A nanobody against a Bacteroidota tetratricopeptide repeat protein

Arginine was the most distinctive residue of the site, recurring along the target's helices among acidic and aromatic side chains. The target was a tetratricopeptide repeat protein from Bacteroidota, possibly a single domain of it, and the binder was a nanobody. All structures and effects on binding were computed rather than measured.

Target sequence: MNAADKYYLKAKDNYPYNLEEALEALDYGLSHDDAHAGLLVLQGRIYYRDLSRFEAARENFELALYHDPAYVHTYYEYVRLAIILDDFTRAEKLIGKALTVPGIDKSRIYYNEALMLEKQGAYSDAINSIKKAMLHCQDKNCHEFFTGELERLLAKNTQSKEDSNKSSVVVKYAG

Starting binder sequence: QVQLQESGGGLVQPGGSLRLSCAASGTTLSFDDMGWYRQAPGKERELVASIEDFIYTQYAESVEGRFTISRDNVKNTLYLQMNSLKPEDTAMYYCRDRIGNSWGQGTQVTVSS

Predicted complex (target, then binder):
Amino acid sequence: MNAADKYYLKAKDNYPYNLEEALEALDYGLSHDDAHAGLLVLQGRIYYRDLSRFEAARENFELALYHDPAYVHTYYEYVRLAIILDDFTRAEKLIGKALTVPGIDKSRIYYNEALMLEKQGAYSDAINSIKKAMLHCQDKNCHEFFTGELERLLAKNTQSKEDSNKSSVVVKYAG
Amino acid sequence: QVQLQESGGGLVQPGGSLRLSCAASGTTLSFDDMGWYRQAPGKERELVASIEDFIYTQYAESVEGRFTISRDNVKNTLYLQMNSLKPEDTAMYYCRDRIGNSWGQGTQVTVSS
């Protein structure tokens, strides 16, 4: 195991509860190999999830994609960041690429697609993406989690349809 | 705007149990990383439990095996089940929306020997 891999493992072992030590390990690891996808992605994750450094996180994920387009964790993090930033064009492109990557957890990617669609108010499409995520469940608790998400989205879809019907009823009676 | 409301704190004997709740509005728990933090008198606020990557839970070493974080996405509520409580667990407990960096007002847990 080379030095960069050692620092990557050290950073993982300290995140998120020993954040300062995790960041130090990431700095040392990147000084040994500034193209290491694991280090770049974990540092990017800390940037957007813990430090509110969203643009720095994006830069890390772009570097990780450039150096290792097959590293699956880049897609899990970058898709989520793009959705947080309302960059839906980027999120759609990343989702499309991720689904072609060998070893990708498709249930995680389809779930992120559902969250993107929910954020855009496309609840019927989000429900379809949850169903796709459920088909690719690989974890023991995965199915129960997505069942809860489906129930939540169905309720939002029902409310959205009632709001549209309220608008339609007003137009019908007025016109 | 995110609103977080903790409840379920109280006075409990060592070895006892409590279940904390955090009702959220203005954010979707499914999308955000949520965590429970605590602050004992004279100490800094520390992360004790988090849900990351949707379903994966992580715990501070001091509470692992005793505390369980969970959520009900339909109710948009985060939970902390605290078992085998020790006097050292005495603190104000807060839930936090990590990405949005919002905090609740806290709920007091007191474990008296």
């Amino acid at each position: 195991m080379n030095a960069a891999d050692k620092y990557y493992l050290k950073a993982k072992d300290n995140y998120p509860y020993n954040l300062e030590e995790a960041l130090e390990a990431l700095d040392y690891g990147l000084s040994h190999d500034d193209a290491h996808a694991g280090l770049l992605v974990l540092q990017g994750r800390i940037y957007y999830r813990d430090l509110s450094r969203f643009e720095a996180a994006r830069e890390n994920f772009e570097l990780a994609l450039y150096h290792d387009p097959a590293y699956v964790h880049t897609y899990y993090e970058y898709v989520r960041l793009a959705i947080i930033l309302d960059d839906f064009t980027r999120a759609e492109k990343l989702i499309g690429k991720a689904l072609t990557v060998p070893g990708i957890d498709k249930s995680r990617i389809y779930y992120n697609e559902a969250l993107m669609l929910e954020k855009q108010g496309a609840y019927s499409d989000a429900i379809n993406s949850i169903k796709k995520a459920m088909l690719h469940c690989q974890d023991k608790n995965c199915h129960e989690f997505f069942t809860g998400e489906l129930e939540r989205l169905l309720a939002k879809n029902t409310q959205s349809k009632e709001d549209s019907n309220k608008s339609s009823v007003v137009v019908k009676y007025a016109g | 705007q995110v609103q977080l409301q903790e409840s379920g704190g109280g006075l409990v004997q060592p070895g006892g149990s409590l279940r904390l709740s955090c009702a959220a509005s203005g954010t979707t728990l499914s999308f955000d990383d949520m965590g429970w933090y605590r602050q004992a008198p004279g100490k800094e606020r520390e992360l004790v439990a988090s849900i990351e990557d949707f379903i994966y839970t992580q715990y501070a070493e001091s509470v692992e095996g005793r505390f369980t974080i969970s959520r009900d996405n339909v109710k948009n509520t985060l939970y902390l089940q605290m078992n085998s409580l020790k006097p050292e667990d005495t603190a104000m407990y807060y839930c936090r929306d990590r990405i949005g960096n919002s905090w609740g007002q806290g709920t007091q847990v007191t474990v008296s020997s």

Residues were numbered sequentially along each chain, not by an antibody scheme. Each variant was made from the best design so far, termed the parent, and compared with it. All changes were in the binder's CDR loops.

1. Carrying F54I+I55R, the binder was predicted to interact far more weakly than the parent. In CDR2, I54 kept the phenylalanine's contacts with target Y111 and F145 and added F146. R55 lost the isoleucine's contact with F145 and found no lasting partner. A charged side chain may have suited this aromatic patch poorly, although neither change was tested alone.

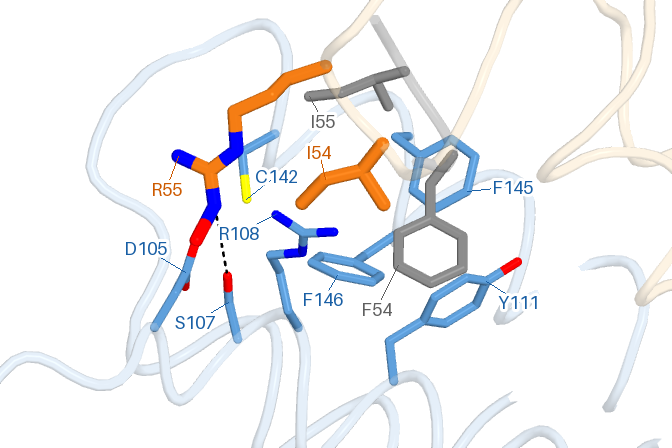
F54I+I55R near target Y111, F145 and F146, with old side chains gray, new ones orange and target residues blue. Only one of the repeated predictions is pictured each time, with dashes for its possible hydrogen bonds; the description keeps to bonds found in a majority of the models.

2. For F31N+D32L, predicted binding deteriorated. In CDR1, N31 kept the backbone hydrogen bond to target R80 but lost the ring's packing against L115. L32, like the aspartate, only grazed R80. Binder E52 gained a salt bridge to target R49, which apparently did not offset the lost nonpolar contact.

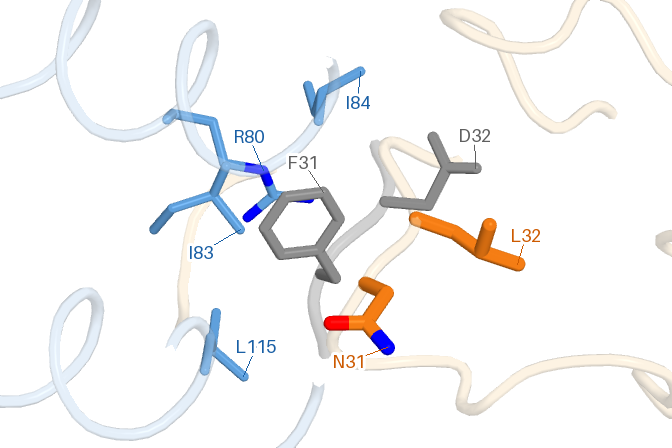
F31N+D32L near target R80, I83, I84 and L115.

3. The sequence containing I55L+Y56N was modelled to bind about as tightly as the parent, and was not retained. L55 preserved the nonpolar contact with target F145 and also reached C142. Neither residue at 56 engaged the target consistently, in keeping with a neutral result.

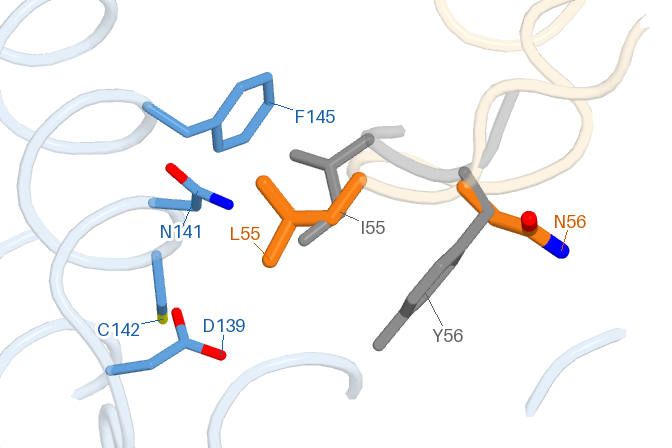
I55L+Y56N near target N141, C142 and F145.

4. Carrying F31V+I99V, the binder was predicted to bind far worse and could not be placed reliably on the target. In the parent, F31 had lain against target L115, and I99 in CDR3 against I84. Both replacements were smaller and may have left these hydrophobic surfaces poorly covered.

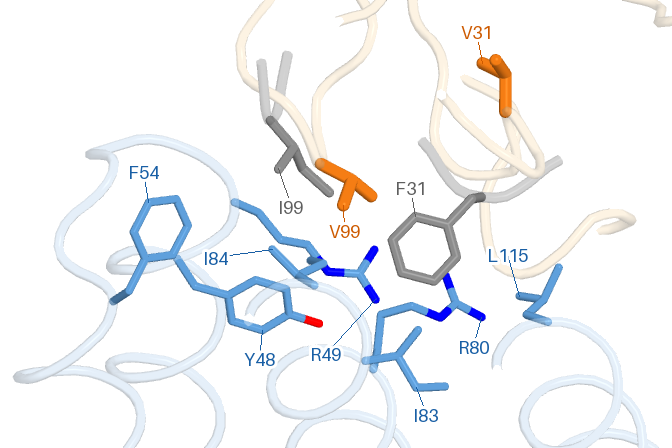
F31V+I99V near target R80, I83, I84 and L115.

5. Given S30N+F31S, expected binding was greatly diminished, and the binder's position was again uncertain. The parent's S30 had hydrogen-bonded to target E149. All three variants that removed the F31 ring had now fared worse, suggesting that it mattered, although each carried a second change.

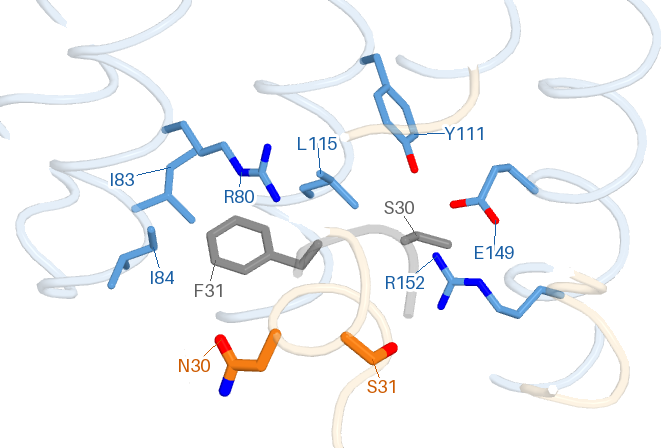
S30N+F31S laid onto the earlier design's pose, near target R80, L115, E149 and R152.

6. With D33P+Q58K, the binder was expected to bind more tightly, and this variant became the parent. P33, at the end of CDR1, still rested against target R49 but gave up the aspartate's salt bridges to R49 and R80. In CDR2, K58 traded the glutamine's contacts with target Y17 for packing against P16 and a hydrogen bond to the Y15 backbone. Binder T28 gained a hydrogen bond to target K156, and binder E52 a backbone hydrogen bond with R49. These gains, or stiffening by proline, may have outweighed the lost bridges.

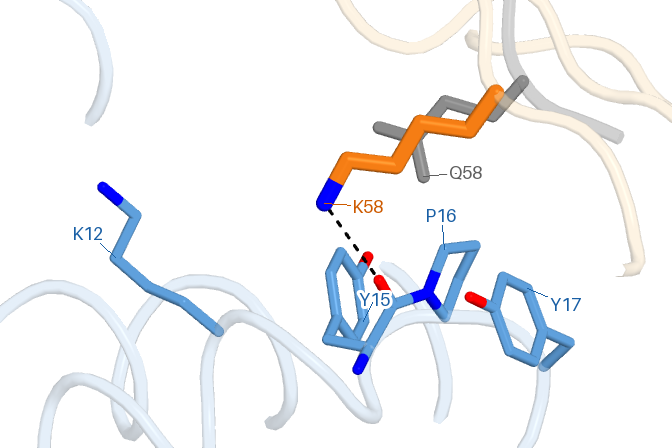
Q58K near target Y15, P16 and Y17.

7. Carrying S30G+D32Y, the binder formed a weaker predicted interaction than the parent. Glycine removed the hydroxyl that by now hydrogen-bonded to both target E149 and R152. Y32 settled against target I84, where the aspartate had only skimmed R80. The lost polar bonds plausibly cost more than the new packing supplied.

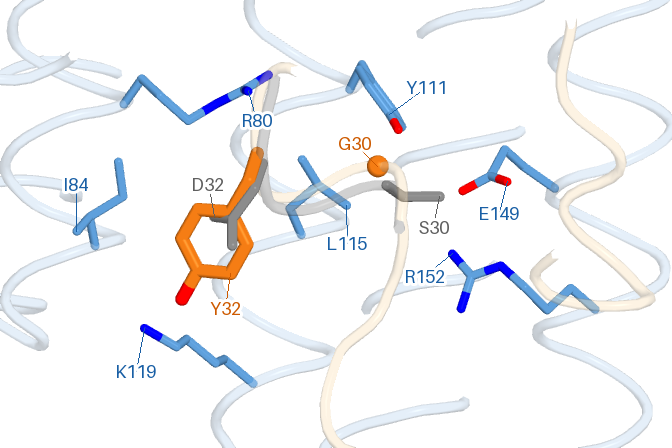
S30G+D32Y near target R80, I84, E149 and R152.

8. For E52T+Y59K, modelled binding declined. In CDR2, E52 had formed a salt bridge with target R45, a backbone hydrogen bond with R49 and a contact with P16. T52 made only a backbone hydrogen bond with R45, and K59 lost the tyrosine's faint contact with target Y17. Neighboring binder D53 also lost its bridges to R45 and R49, suggesting that the two acidic residues worked together.

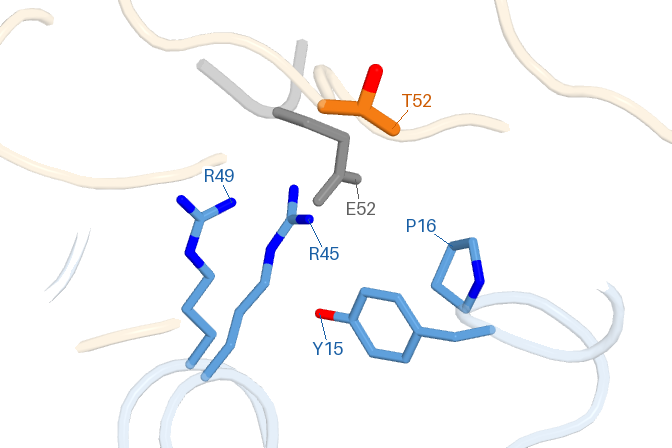
E52T near target P16, R45 and R49.

9. The sequence containing E52Q+F54V was predicted to bind much more loosely, with no dependable binding geometry. Glutamine removed the charge that had paired with target R45. Valine replaced a ring that had contacted target R108, Y111, C142, F145 and F146. Either change could have been responsible.

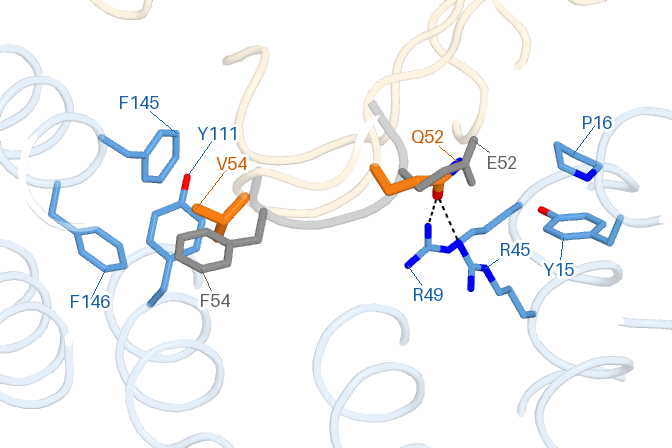
E52Q+F54V near target R45, R49, Y111 and F145.

10. Carrying S30H+I99Y, the binder was computed to bind far worse than the parent. H30 lay against target L115 instead of bonding to E149 and R152. Y99 kept the isoleucine's contacts with target R49 and I84 but lost Y48. Binder T28 lost its bond to target K156, and binder F31 its contacts with E118 and K119, so the added bulk may have displaced CDR1.

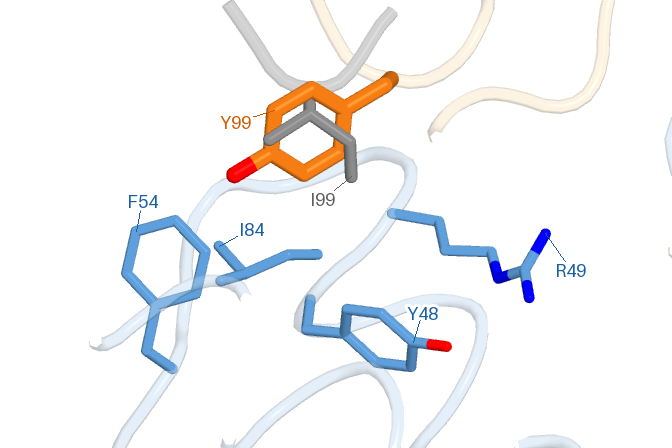
I99Y near target Y48, R49, F54 and I84.

11. Given D32Y+Y56D, expected binding improved, and both changes were carried forward. Y32 only brushed target R80, I84 and K119, while D56 gave up the tyrosine's contact with R108. Binder K58 switched its hydrogen bonding from target Y15 to Y17, and framework A60 regained contact with Y17. These contacts did not clearly explain the gain, but D32Y's presence here pointed to S30G as the likelier liability in variant 7.

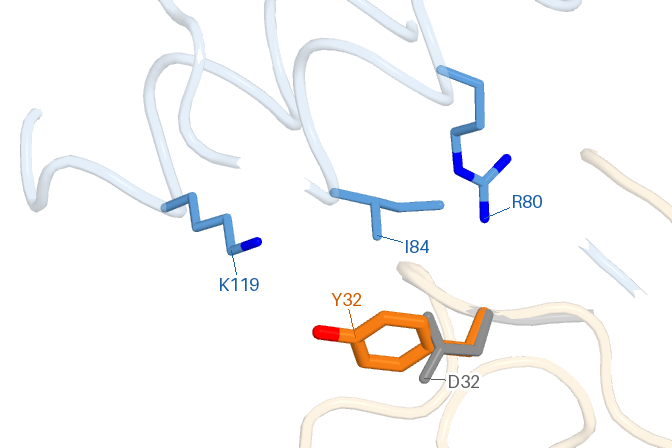
D32Y near target R80, I84 and K119.

12. With S30G+F54P, the binder was expected to bind less tightly. G30 made a backbone hydrogen bond with target R80 but lost the serine's bonds to E149 and R152. P54 kept the phenylalanine's contacts with target Y111 and F145 while losing R108 and F146. Both changes removed contacts, so either could have contributed.

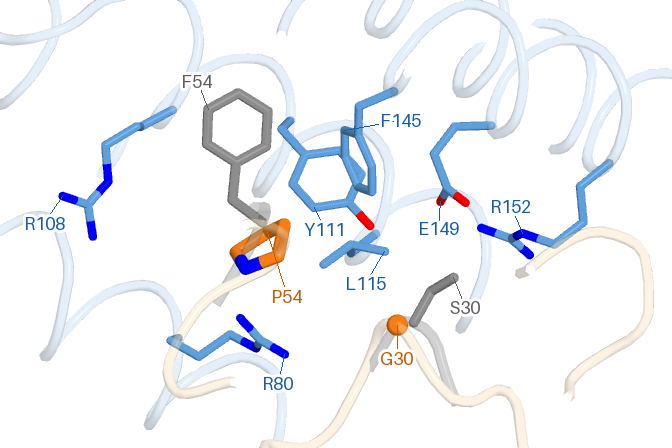
S30G+F54P near target R80, Y111, F145, E149 and R152.

13. Carrying F54P+I55L, the binder formed a stronger predicted interaction and became the parent. P54 again lay against target Y111 and F145. L55 met N141 and C142 where the isoleucine had met F145, and binder E52 gained contact with target P16. Proline may have favored a loop shape that suited leucine, since I55L had brought no gain alongside Y56N. The result also cast further suspicion on S30G in variant 12.

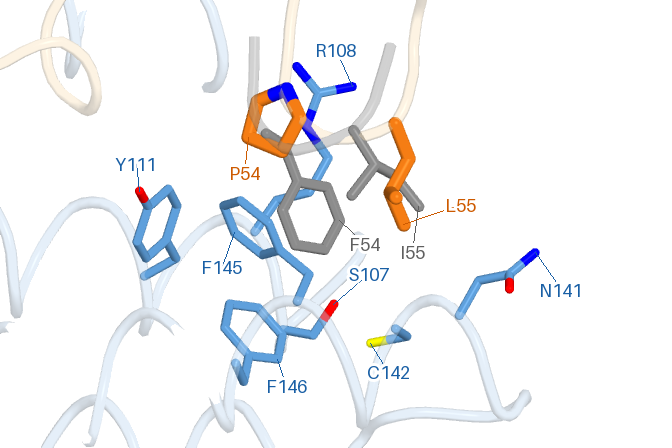
F54P+I55L near target Y111, N141, C142 and F145.

14. For E52W+Y59Q, predicted binding deteriorated. W52 lay against target R49 and R80 but could not replace the glutamate's salt bridge to R45. Q59 lost a backbone hydrogen bond with target Y17. Binder D53 again lost its bridges to R45 and R49, and binder F31 its bond to R80. Added packing seemed a poor substitute for charge pairing.

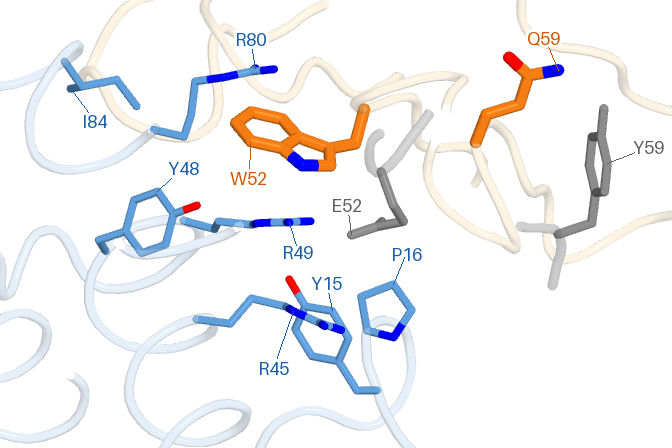
E52W+Y59Q near target Y17, R45, R49 and R80.

15. The sequence containing S50T+D53Q was modelled to bind far more loosely. CDR2 position 50 barely reached target Y17 with either residue. Q53 turned to target Y111 and F145, abandoning the aspartate's salt bridges to R45, R49 and R108. That loss was the likelier cause, even though it removed a possible repulsion from target E77.

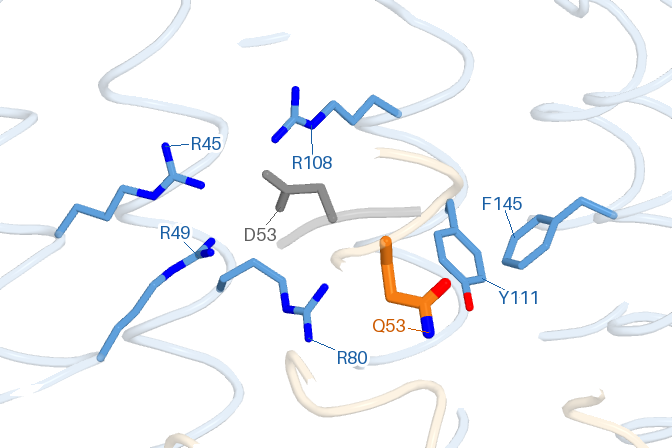
D53Q near target R45, R49, R108, Y111 and F145.

16. Carrying S30W+L55N, the binder was predicted to bind much worse than the parent. W30 lost the hydrogen bonds to target E149 and R152 and made only glancing contacts. Polar N55 lost the leucine's packing against target N141 and C142. As in variant 10, a bulky residue at 30 coincided with loss of the bond from binder T28 to target K156.

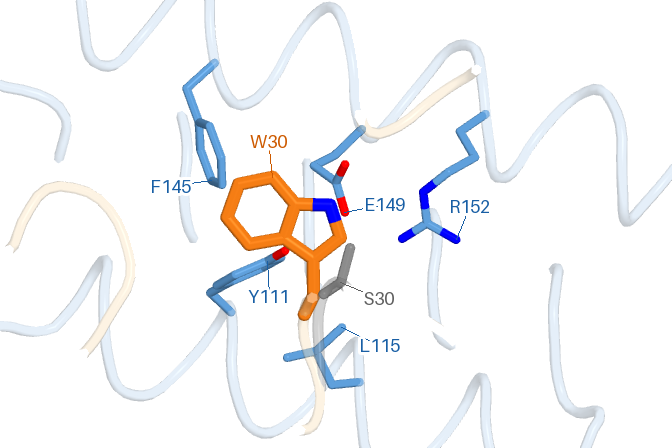
S30W near target Y111, L115, E149 and R152.

17. Given E52R+Y59L, expected binding was greatly diminished. R52 lost the salt bridge to target R45 and placed a positive charge beside R49, probably causing repulsion. L59 lost the backbone bond with target Y17, and binder D53 once more lost its bridges to R45 and R49.

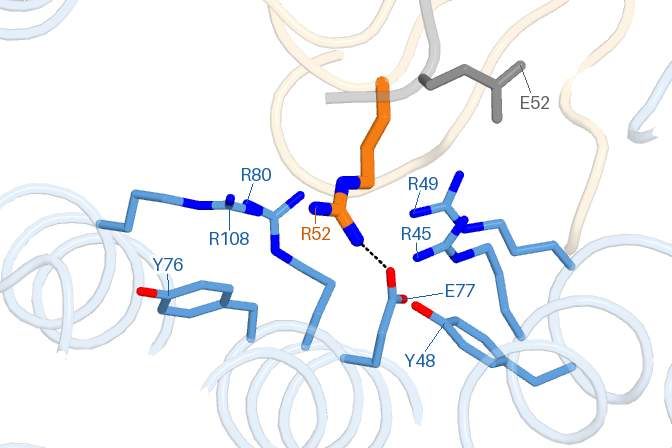
E52R near target R45, R49 and R80.

The best design was variant 13, which carried D32Y+D33P+F54P+I55L+Y56D+Q58K. It was predicted to bind far better than the starting binder, with a confidently modelled interface.

Final binder sequence: QVQLQESGGGLVQPGGSLRLSCAASGTTLSFYPMGWYRQAPGKERELVASIEDPLDTKYAESVEGRFTISRDNVKNTLYLQMNSLKPEDTAMYYCRDRIGNSWGQGTQVTVSS

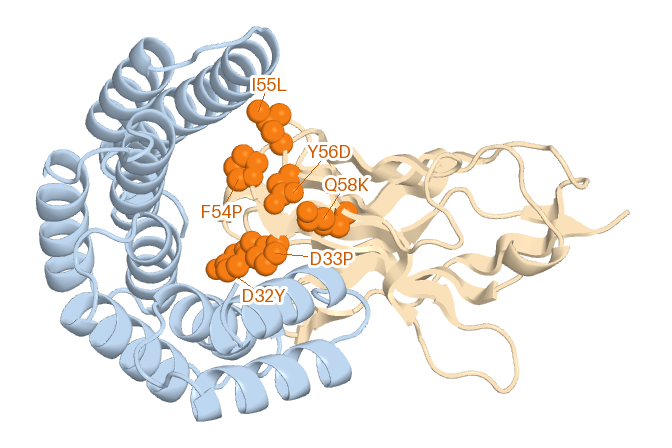
The final complex, with the target pale blue, the binder pale orange and side chains that differ from the start as orange spheres.

Because changes came in pairs, preferences at single positions remained inferences. The predictions favored acidic residues at binder 52 and 53, facing target R45, R49 and R108. In CDR1 they favored a small hydroxyl at 30 for target E149 and R152, and phenylalanine at 31 against I83, L115, E118 and K119. Isoleucine at 99 suited target Y48, R49 and I84. Binder 54 and 55 did best as proline and leucine, covering target Y111, F145, N141 and C142. Proline at 33 and lysine at 58 were favored together, as were tyrosine at 32 and aspartate at 56. Binder L47, K58, Y59 and A60 held the target loop around P16 and Y17, while R98, never varied, paired with target Y15 and D50.

The predictions argued against removing or reversing the charge at 52 or 53, placing glycine or bulky residues at 30, shrinking 31, and putting polar or charged side chains at 55.